# A nanobody against a cyanobacterial CdiI immunity domain

The surface this nanobody covers is part helix and part strand, with aromatic and aliphatic side chains lying among acidic ones. It belongs to a CdiI immunity protein domain-containing protein from Cyanobacteriota, and the sequence used here may be one domain of that protein.

Target sequence: MTAFLEAFWHGEGIGDGGDLEEALQAYVEVKPDDDDWPAACAAEGAEPRIERFASFEAYLDNEDALEVIPVSAQMIVDALAQRSA

Starting nanobody: QVQLVESGGGLVQAGGSLRLSCAASGLTSSTKHLAWFRRAPGKEREFVAAINLRSGREYYADSVKGRFTISRDHAKNTVSLQMNSLRPEDTAVYYCAAIFLFRIGGYYVLIVEIYWGQGTRVTVSA

Backbone model:
Amino acid sequence: MTAFLEAFWHGEGIGDGGDLEEALQAYVEVKPDDDDWPAACAAEGAEPRIERFASFEAYLDNEDALEVIPVSAQMIVDALAQRSA
Amino acid sequence: QVQLVESGGGLVQAGGSLRLSCAASGLTSSTKHLAWFRRAPGKEREFVAAINLRSGREYYADSVKGRFTISRDHAKNTVSLQMNSLRPEDTAVYYCAAIFLFRIGGYYVLIVEIYWGQGTRVTVSA
């Protein structure tokens, strides 16, 4: 089973991926050209977080996430740096 | 109205290949994935493969990984399932599905909903 990670921002699912790096791109892609966006995304009571599920099927069955990962501005900054690689 | 129309099912020998297609209409911005499920005789429907409509990220059940490939035609909102190295246990009705994420109730309560096509039959003979 491939892992499934869903990215949330302001309580909305804004993207997903098979690992943390891929899921973090959801935040980068909101404002990819804004150097201040990582801090703004994480600082406005938006509560960005990534939820990891055992599989895509677990997510489809509305099973509980195995892990909830709070997303910091630094994590978004790091994801932005990797985007162009 | 979401409408999903599958095609491409049929009879094939073990070791053979088939390509399924699904034409989708009525999708909205809330539609996150298109997917394939299957139901074998006497069994419950099971997940096969999905593709994220925005990113193209693909997800596969372990039982089909390496043998099946999901793909989409971006221009037509169609999704295909290339099924290679078919086995008798792949015999099933295959369903196209549209996967939506909806807000239910409070601030962080989201739920996945799935809309189904009518299915196309695949039979893999020994």
């Amino acid at each position: 089973m491939t892992a499934f990670l869903e990215a949330f921002w302001h309580g909305e699912g804004i993207g997903d991926g098979g690992d943390l790096e891929e899921a973090l791109q959801a935040y980068v892609e909101v404002k990819p050209d804004d150097d201040d966006w990582p801090a703004a995304c994480a600082a406005e009571g938006a509560e960005p977080r990534i939820e990891r599920f055992a599989s895509f099927e677990a997510y489809l069955d509305n099973e509980d996430a195995l892990e909830v990962i709070p997303v910091s501005a630094q994590m978004i900054v790091d994801a932005l740096a990797q985007r162009s690689a | 109205q979401v409408q999903l129309v599958e095609s491409g099912g049929g009879l094939v020998q073990a070791g053979g290949s088939l390509r399924l297609s699904c034409a989708a209409s009525g999708l909205t911005s809330s539609t996150k994935h298109l997917a394939w499920f299957r139901r074998a005789p006497g069994k419950e429907r099971e997940f096969v493969a999905a593709i994220n409509l925005r990113s193209g990220r693909e997800y596969y059940a372990d039982s089909v990984k390496g043998r099946f490939t999901i793909s989409r035609d971006h221009a037509k909102n169609t999704v295909s399932l290339q099924m290679n190295s078919l086995r008798p246990e792949d015999t099933a009705v295959y369903y196209c599905a549209a996967i939506f994420l909806f807000r239910i109730g409070g601030y962080y309560v989201l739920i996945v909903e799935i809309y189904w096509g009518q299915g196309t039959r695949v039979t893999v003979s020994a």

All structures and effects on binding described here are computational predictions, not experimental measurements. Residues are numbered sequentially along each chain, without an antibody numbering scheme.

In the starting complex, the target's helical Phe56 and Leu60 are covered by the binder's Phe37 and Phe47 from the framework, Ala50 from CDR2, and Ile99, Val112 and Ile114 from CDR3. The binder's His33, Asn52 and Tyr59 hydrogen-bond to target Asp16, while other CDR3 residues reach target Phe8, Glu12, Glu47 and Arg49. Each mutant is made from the current lead, which at first is this starting design.

## CDR3 near target Glu47 and CDR1 near target Asp16

Mutating binder tyrosine 108 to phenylalanine leaves predicted affinity about the same. Tyr108 hydrogen-bonds to target Glu47 and rests against Arg49, whereas phenylalanine, lacking the hydroxyl, keeps no steady contact. Elsewhere, binder Leu101 gains contact with target Tyr59. The lost interactions seem either minor or offset, and the starting design remains the current lead.

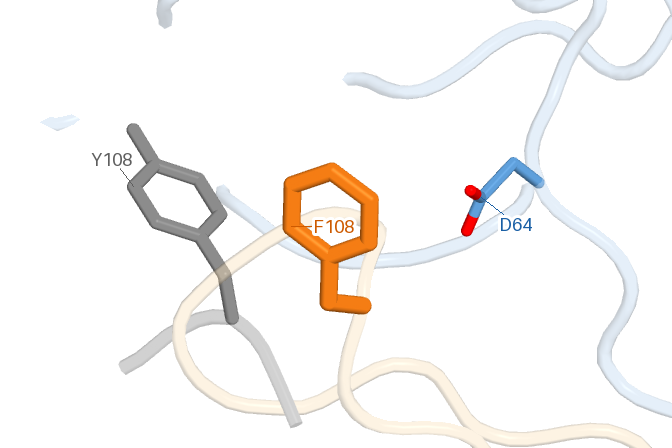
Binder tyrosine 108 (gray) to phenylalanine (orange), with target Asp64 (blue) and the old binder laid onto the new pose. Here and below, any dashes link polar atoms that lie close in one sampled model; a bond that most other predictions lack is treated as absent in the text.

With binder histidine 33 changed to isoleucine, predicted affinity is far lower. His33, in CDR1, lies against target Phe4 and Phe56 while hydrogen-bonding to Asp16. The mutant cannot be placed reliably on the target, so its contacts are unknown. Isoleucine offers hydrophobic surface, but the loss of a flat ring and a polar group probably matters more.

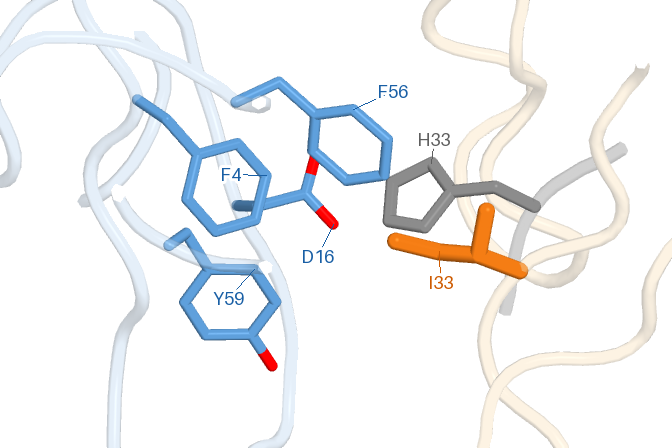
Binder histidine 33 to isoleucine, with target Phe4, Asp16, Phe56 and Tyr59.

Binder histidine 33 to arginine also gives a much lower predicted affinity, with no dependable pose. Arginine could in principle pair with target Asp16, but it is long and flexible. A complementary charge apparently cannot replace the fit of a compact ring beside target Phe4 and Phe56.

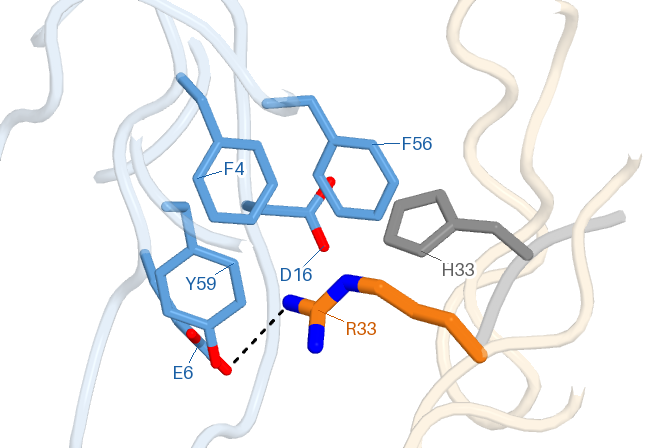
Binder histidine 33 to arginine, with target Phe4, Glu6, Asp16, Phe56 and Tyr59.

The next mutant combines binder lysine 32 to serine with leucine 101 to tyrosine, and its predicted affinity is lower. In the current lead, Lys32 in CDR1 only grazes target Gly13, and Leu101 in CDR3 lightly brushes Glu6, Gly13 and Tyr59. The mutant's placement is uncertain. Those faint contacts do not explain the loss, and neither mutation can be singled out.

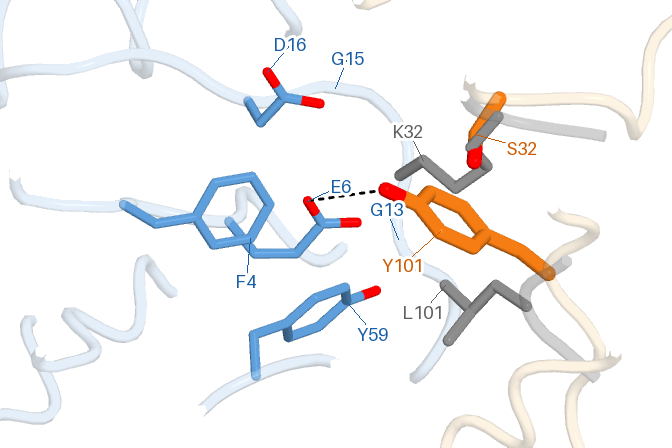
Binder lysine 32 to serine and leucine 101 to tyrosine, with target residues including Glu6, Gly13 and Tyr59.

Changing binder histidine 33 to alanine together with tyrosine 108 to leucine lowers predicted affinity sharply. No trustworthy pose emerges. Alanine lacks the ring that meets target Phe4, Phe56 and Asp16, and a leucine side chain cannot hydrogen-bond to Glu47. The earlier single mutants make position 33 the likelier cause, though this pair does not isolate it.

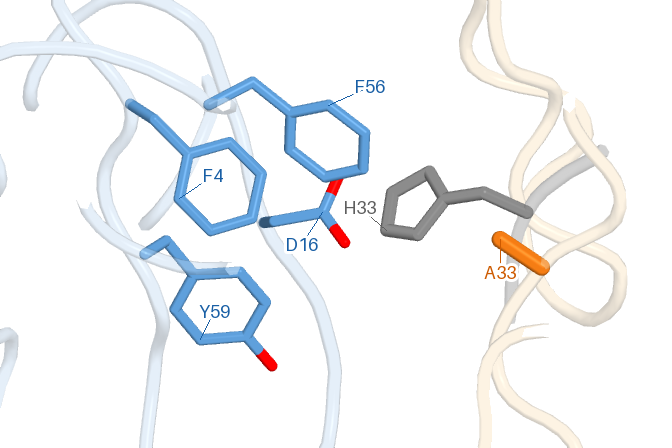
Binder histidine 33 to alanine, with target Phe4, Asp16, Phe56 and Tyr59.

Binder tyrosine 107 to histidine, paired with isoleucine 111 to glutamine, makes no appreciable difference to predicted affinity. Tyr107 skims target Gly11, Gly45 and Glu47, and histidine skims only Glu47. Gln111 lies against target Asn62 as isoleucine does, and binder Phe47 gains contact with target Leu60. Both CDR3 positions appear to accept a more polar residue, but the mutations are not carried forward.

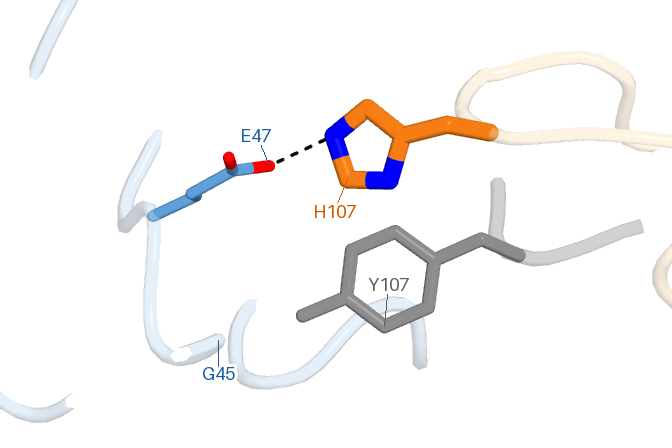
Binder tyrosine 107 to histidine, with target Gly45 and Glu47.

For binder histidine 33 to threonine plus arginine 103 to tryptophan, predicted affinity is far lower. The complex is too uncertain to show new contacts. Threonine can hydrogen-bond but may be too short to reach target Asp16, and tryptophan cannot reproduce the salt bridge from Arg103 to target Glu12. Either change could contribute.

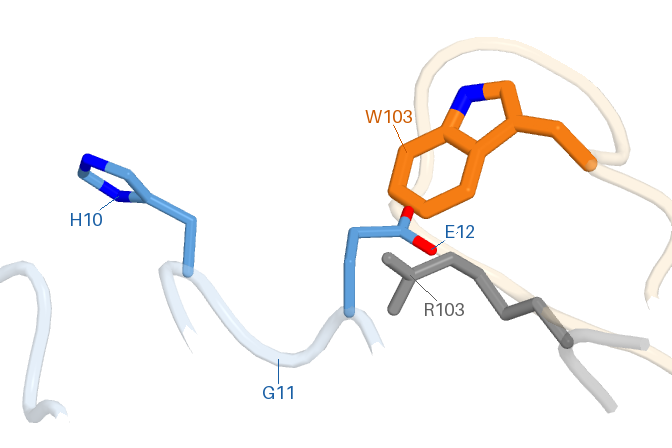
Binder arginine 103 to tryptophan, with target His10, Gly11 and Glu12 and the mutant laid onto the earlier design's pose.

On its own, binder histidine 33 to asparagine brings a much lower predicted affinity, again without a settled pose. Asparagine can often mimic a histidine hydrogen bond, but it has no aromatic face for target Phe4 and Phe56. Taken together, the substitutions suggest that this site needs both ring shape and polarity.

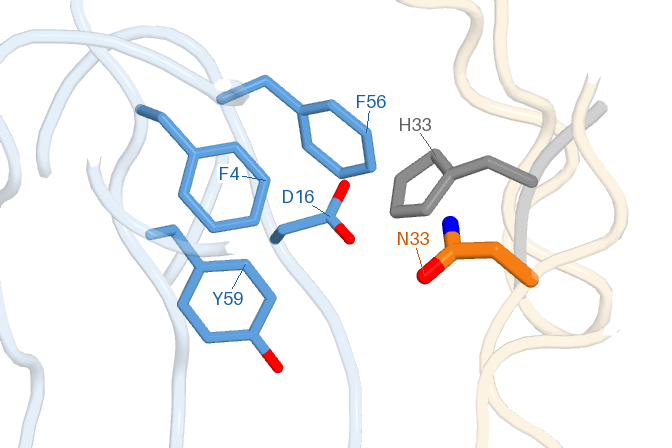
Binder histidine 33 to asparagine, with target Phe4, Asp16, Phe56 and Tyr59.

## CDR3 against target Tyr59, Leu60 and Phe8

When binder valine 112 is changed to tyrosine, predicted affinity is lower. Val112 nestles against target Tyr59 and Leu60, and its backbone hydrogen-bonds to Asn62. The mutant has no reliable pose. With the main chain so close to the target, there may be little room for a large ring.

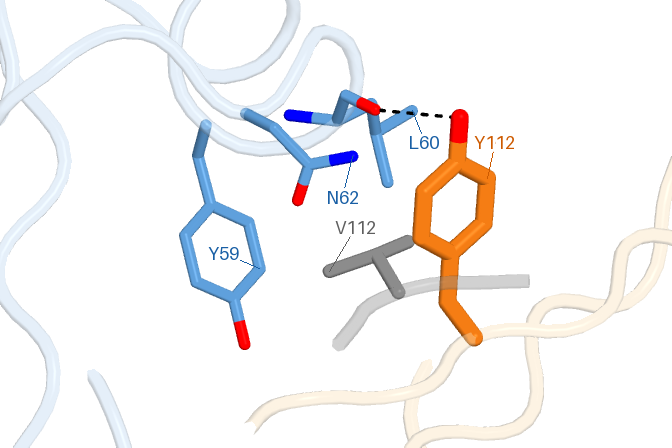
Binder valine 112 to tyrosine, with target Tyr59, Leu60 and Asn62.

A mutant carrying binder leucine 101 to tryptophan and valine 112 to glutamine likewise has lower predicted affinity and an uncertain placement. Tryptophan adds bulk where leucine only brushes the target, and glutamine brings a longer, polar side chain to the hydrophobic spot at target Tyr59 and Leu60. Their effects cannot be separated, and the starting design is still the current lead.

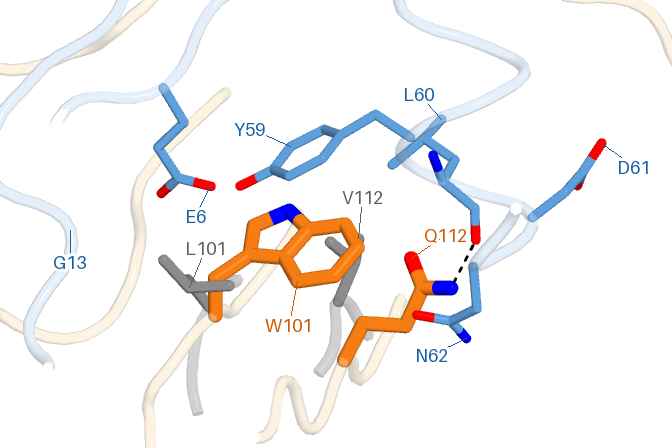
Binder leucine 101 to tryptophan and valine 112 to glutamine, with target residues including Glu6, Gly13, Tyr59, Leu60 and Asn62.

Binder leucine 110 to phenylalanine gives a far higher predicted affinity. Both side chains sit against target Phe8, so the gain probably comes from a better fit to the same partner, with a broad, rigid ring meeting another aromatic ring. Binder Tyr108 also gains a hydrogen bond to the backbone of target Glu47. This mutant becomes the current lead.

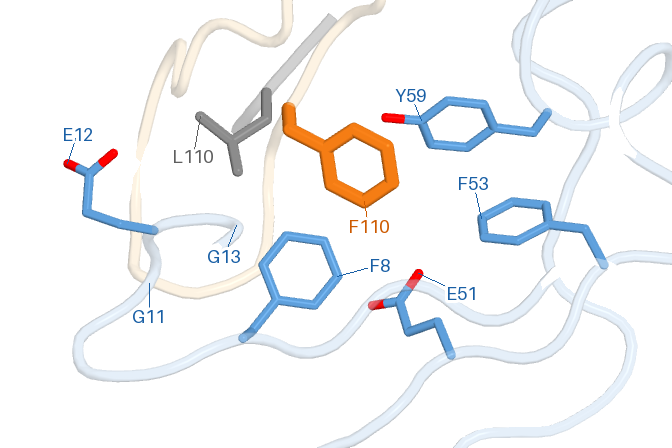
Binder leucine 110 to phenylalanine, with target residues including Phe8, Gly11, Glu51, Phe53 and Tyr59.

## CDR1 and CDR3 around the aromatic patch

In the Phe110 background, binder lysine 32 to valine makes predicted affinity much lower. Although Lys32 hardly reaches the target in the starting design, in the current lead it forms a salt bridge with target Glu6 and a hydrogen bond to the Gly13 backbone. Valine makes neither and only grazes target Tyr59. This acidic stretch seems to favor lysine's reach and positive charge.

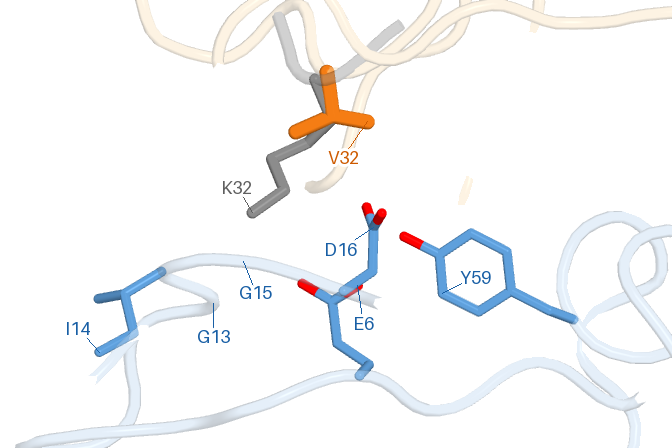
Binder lysine 32 to valine, with target residues including Glu6, Gly13, Asp16 and Tyr59.

After binder tyrosine 107 is mutated to serine, predicted affinity is essentially unchanged. In the current lead, Tyr107 lies across target His10, Gly11 and Glu47 and hydrogen-bonds to the Gly45 backbone. Serine retains only a faint touch on Gly11, while binder Tyr108 gains packing against target Glu47. The ring's contacts with these target loops appear dispensable, but the mutant offers no advantage and is not kept.

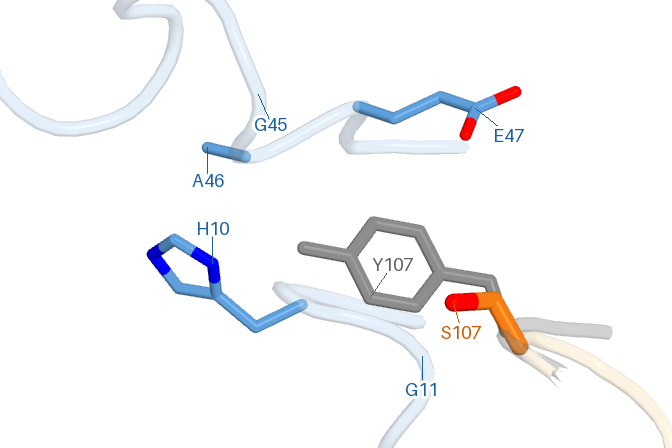
Binder tyrosine 107 to serine, with target His10, Gly11, Gly45, Ala46 and Glu47.

Binder tyrosine 108 to alanine also leaves predicted affinity about level. The hydrogen bonds to target Glu47 and the contact with Arg49 disappear, and alanine meets Phe8 instead. Binder Tyr107 moves its hydrogen bond from the backbone of target Gly45 to that of Glu47, suggesting that this part of CDR3 can settle in more than one way. The current lead keeps Tyr108.

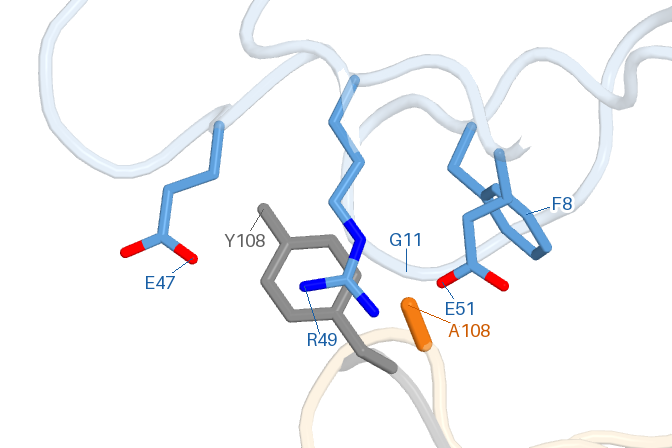
Binder tyrosine 108 to alanine, with target Phe8, Gly11, Glu47, Arg49 and Glu51.

Mutating binder valine 112 to isoleucine lowers predicted affinity. Isoleucine keeps the contacts with target Tyr59 and Leu60 and the backbone hydrogen bond to Asn62, and it adds packing against Asn62, so the contacts alone do not explain the loss. A tight size limit is plausible, since every replacement tried here is larger than valine.

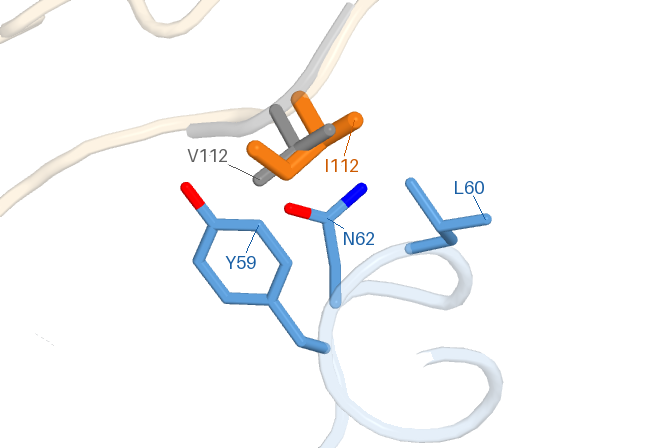
Binder valine 112 to isoleucine, with target Tyr59, Leu60 and Asn62.

With binder tyrosine 108 to lysine and phenylalanine 110 to tyrosine together, predicted affinity is lower. Lys108 still meets target Arg49 but lacks the hydrogen bonds to Glu47. Tyr110 stays on target Phe8 and adds packing and a hydrogen bond with Glu51, while binder Tyr107 loses its contacts with target His10, Gly11 and Gly45. The cost could come from placing a positive charge beside arginine or from partly burying a hydroxyl, and this mutant cannot distinguish the two.

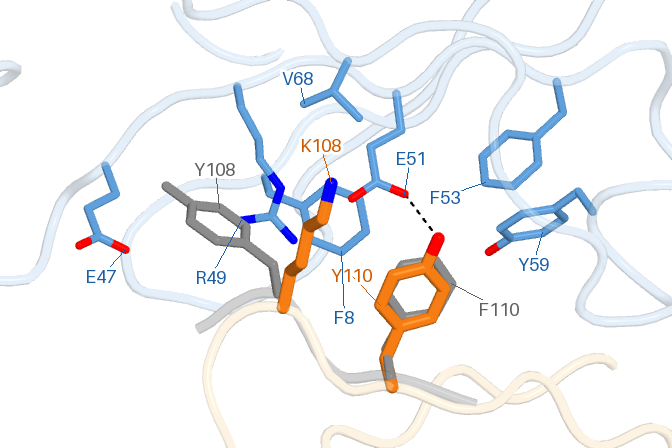
Binder tyrosine 108 to lysine and phenylalanine 110 to tyrosine, with target residues including Phe8, Glu47, Arg49 and Glu51.

## CDR2 and the acidic patch around target Asp16

Binder asparagine 52 to arginine, combined with isoleucine 99 to valine, yields a higher predicted affinity. Where Asn52 hydrogen-bonds to target Asp16, Arg52 forms salt bridges with Glu6 and Asp16 and lies along Gly15 and Asp16. In CDR3, the smaller Val99 keeps contact with target Leu60 but no longer reaches Phe56. Hydrogen bonds from binder Tyr59 to the target Gly17 backbone and from binder Lys65 to target Thr2 are lost. The new charge pairing is a plausible source of the gain, but neither mutation is tested alone. Both are carried forward as the current lead.

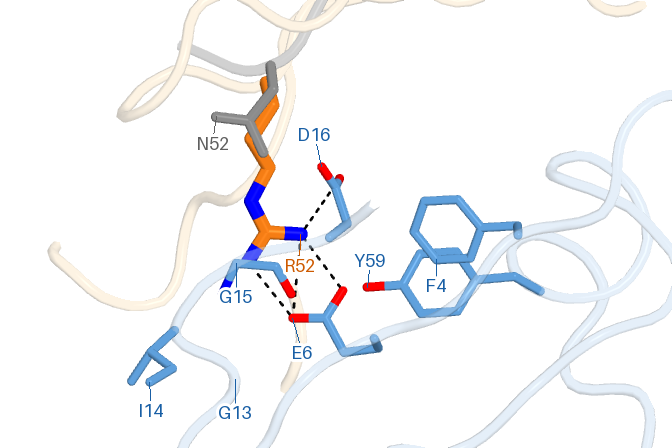
Binder asparagine 52 to arginine, with target residues including Phe4, Glu6, Gly15 and Asp16.

Changing binder arginine 57 to threonine leaves predicted affinity far lower than in this lead. Arg57 forms salt bridges with target Asp16 and Glu22, hydrogen-bonds to the Asp16 backbone, and rests against Gly17 and Glu22. The mutant cannot be positioned with confidence. A short, neutral threonine presumably cannot span these acids, and the current lead retains Arg57.

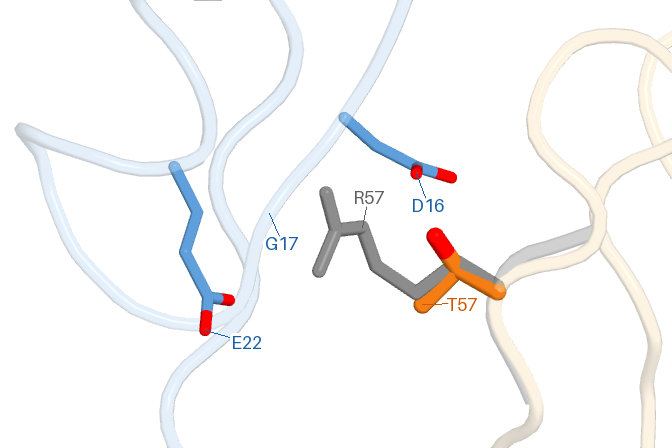
Binder arginine 57 to threonine, with target Asp16, Gly17 and Glu22 and the mutant laid onto the earlier design's pose.

## The whole interface

The best design carries leucine 110 to phenylalanine, asparagine 52 to arginine and isoleucine 99 to valine. Its predicted affinity is far higher than that of the starting nanobody, and its interface is modelled with moderate confidence.

Final nanobody: QVQLVESGGGLVQAGGSLRLSCAASGLTSSTKHLAWFRRAPGKEREFVAAIRLRSGREYYADSVKGRFTISRDHAKNTVSLQMNSLRPEDTAVYYCAAVFLFRIGGYYVFIVEIYWGQGTRVTVSA

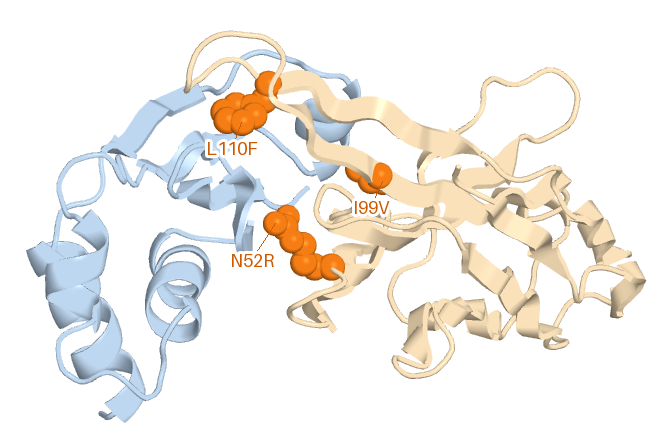
The whole final complex, with the target in pale blue, the binder in pale orange and the side chains that differ from the start as orange spheres.

The predictions favor a binder that covers the target's hydrophobic residues closely and meets its acids with long, positive side chains. That means phenylalanine at binder position 110 against target Phe8, a compact valine at 112 against target Tyr59 and Leu60, and histidine at 33 to join aromatic packing with a hydrogen bond to target Asp16. Binder Phe37, Phe47, Ala50, Tyr59 and Ile114 complete the cover over target Phe56 and Leu60, although no mutant tests them.

On the acidic side, the predictions favor binder Arg57 across target Asp16 and Glu22, and binder Lys32, which holds the target Gly13 backbone and pairs with Glu12 instead of Glu6 in the final design. Arg52 fits the same pattern, with the caveat that it is favored together with Val99.

Binder positions 107, 108 and 111 tolerate some changes without a predicted gain, even where the contacts look extensive. The changes to avoid are replacing His33, enlarging Val112, exchanging Lys32 or Arg57 for short neutral residues, and combining Lys108 with Tyr110.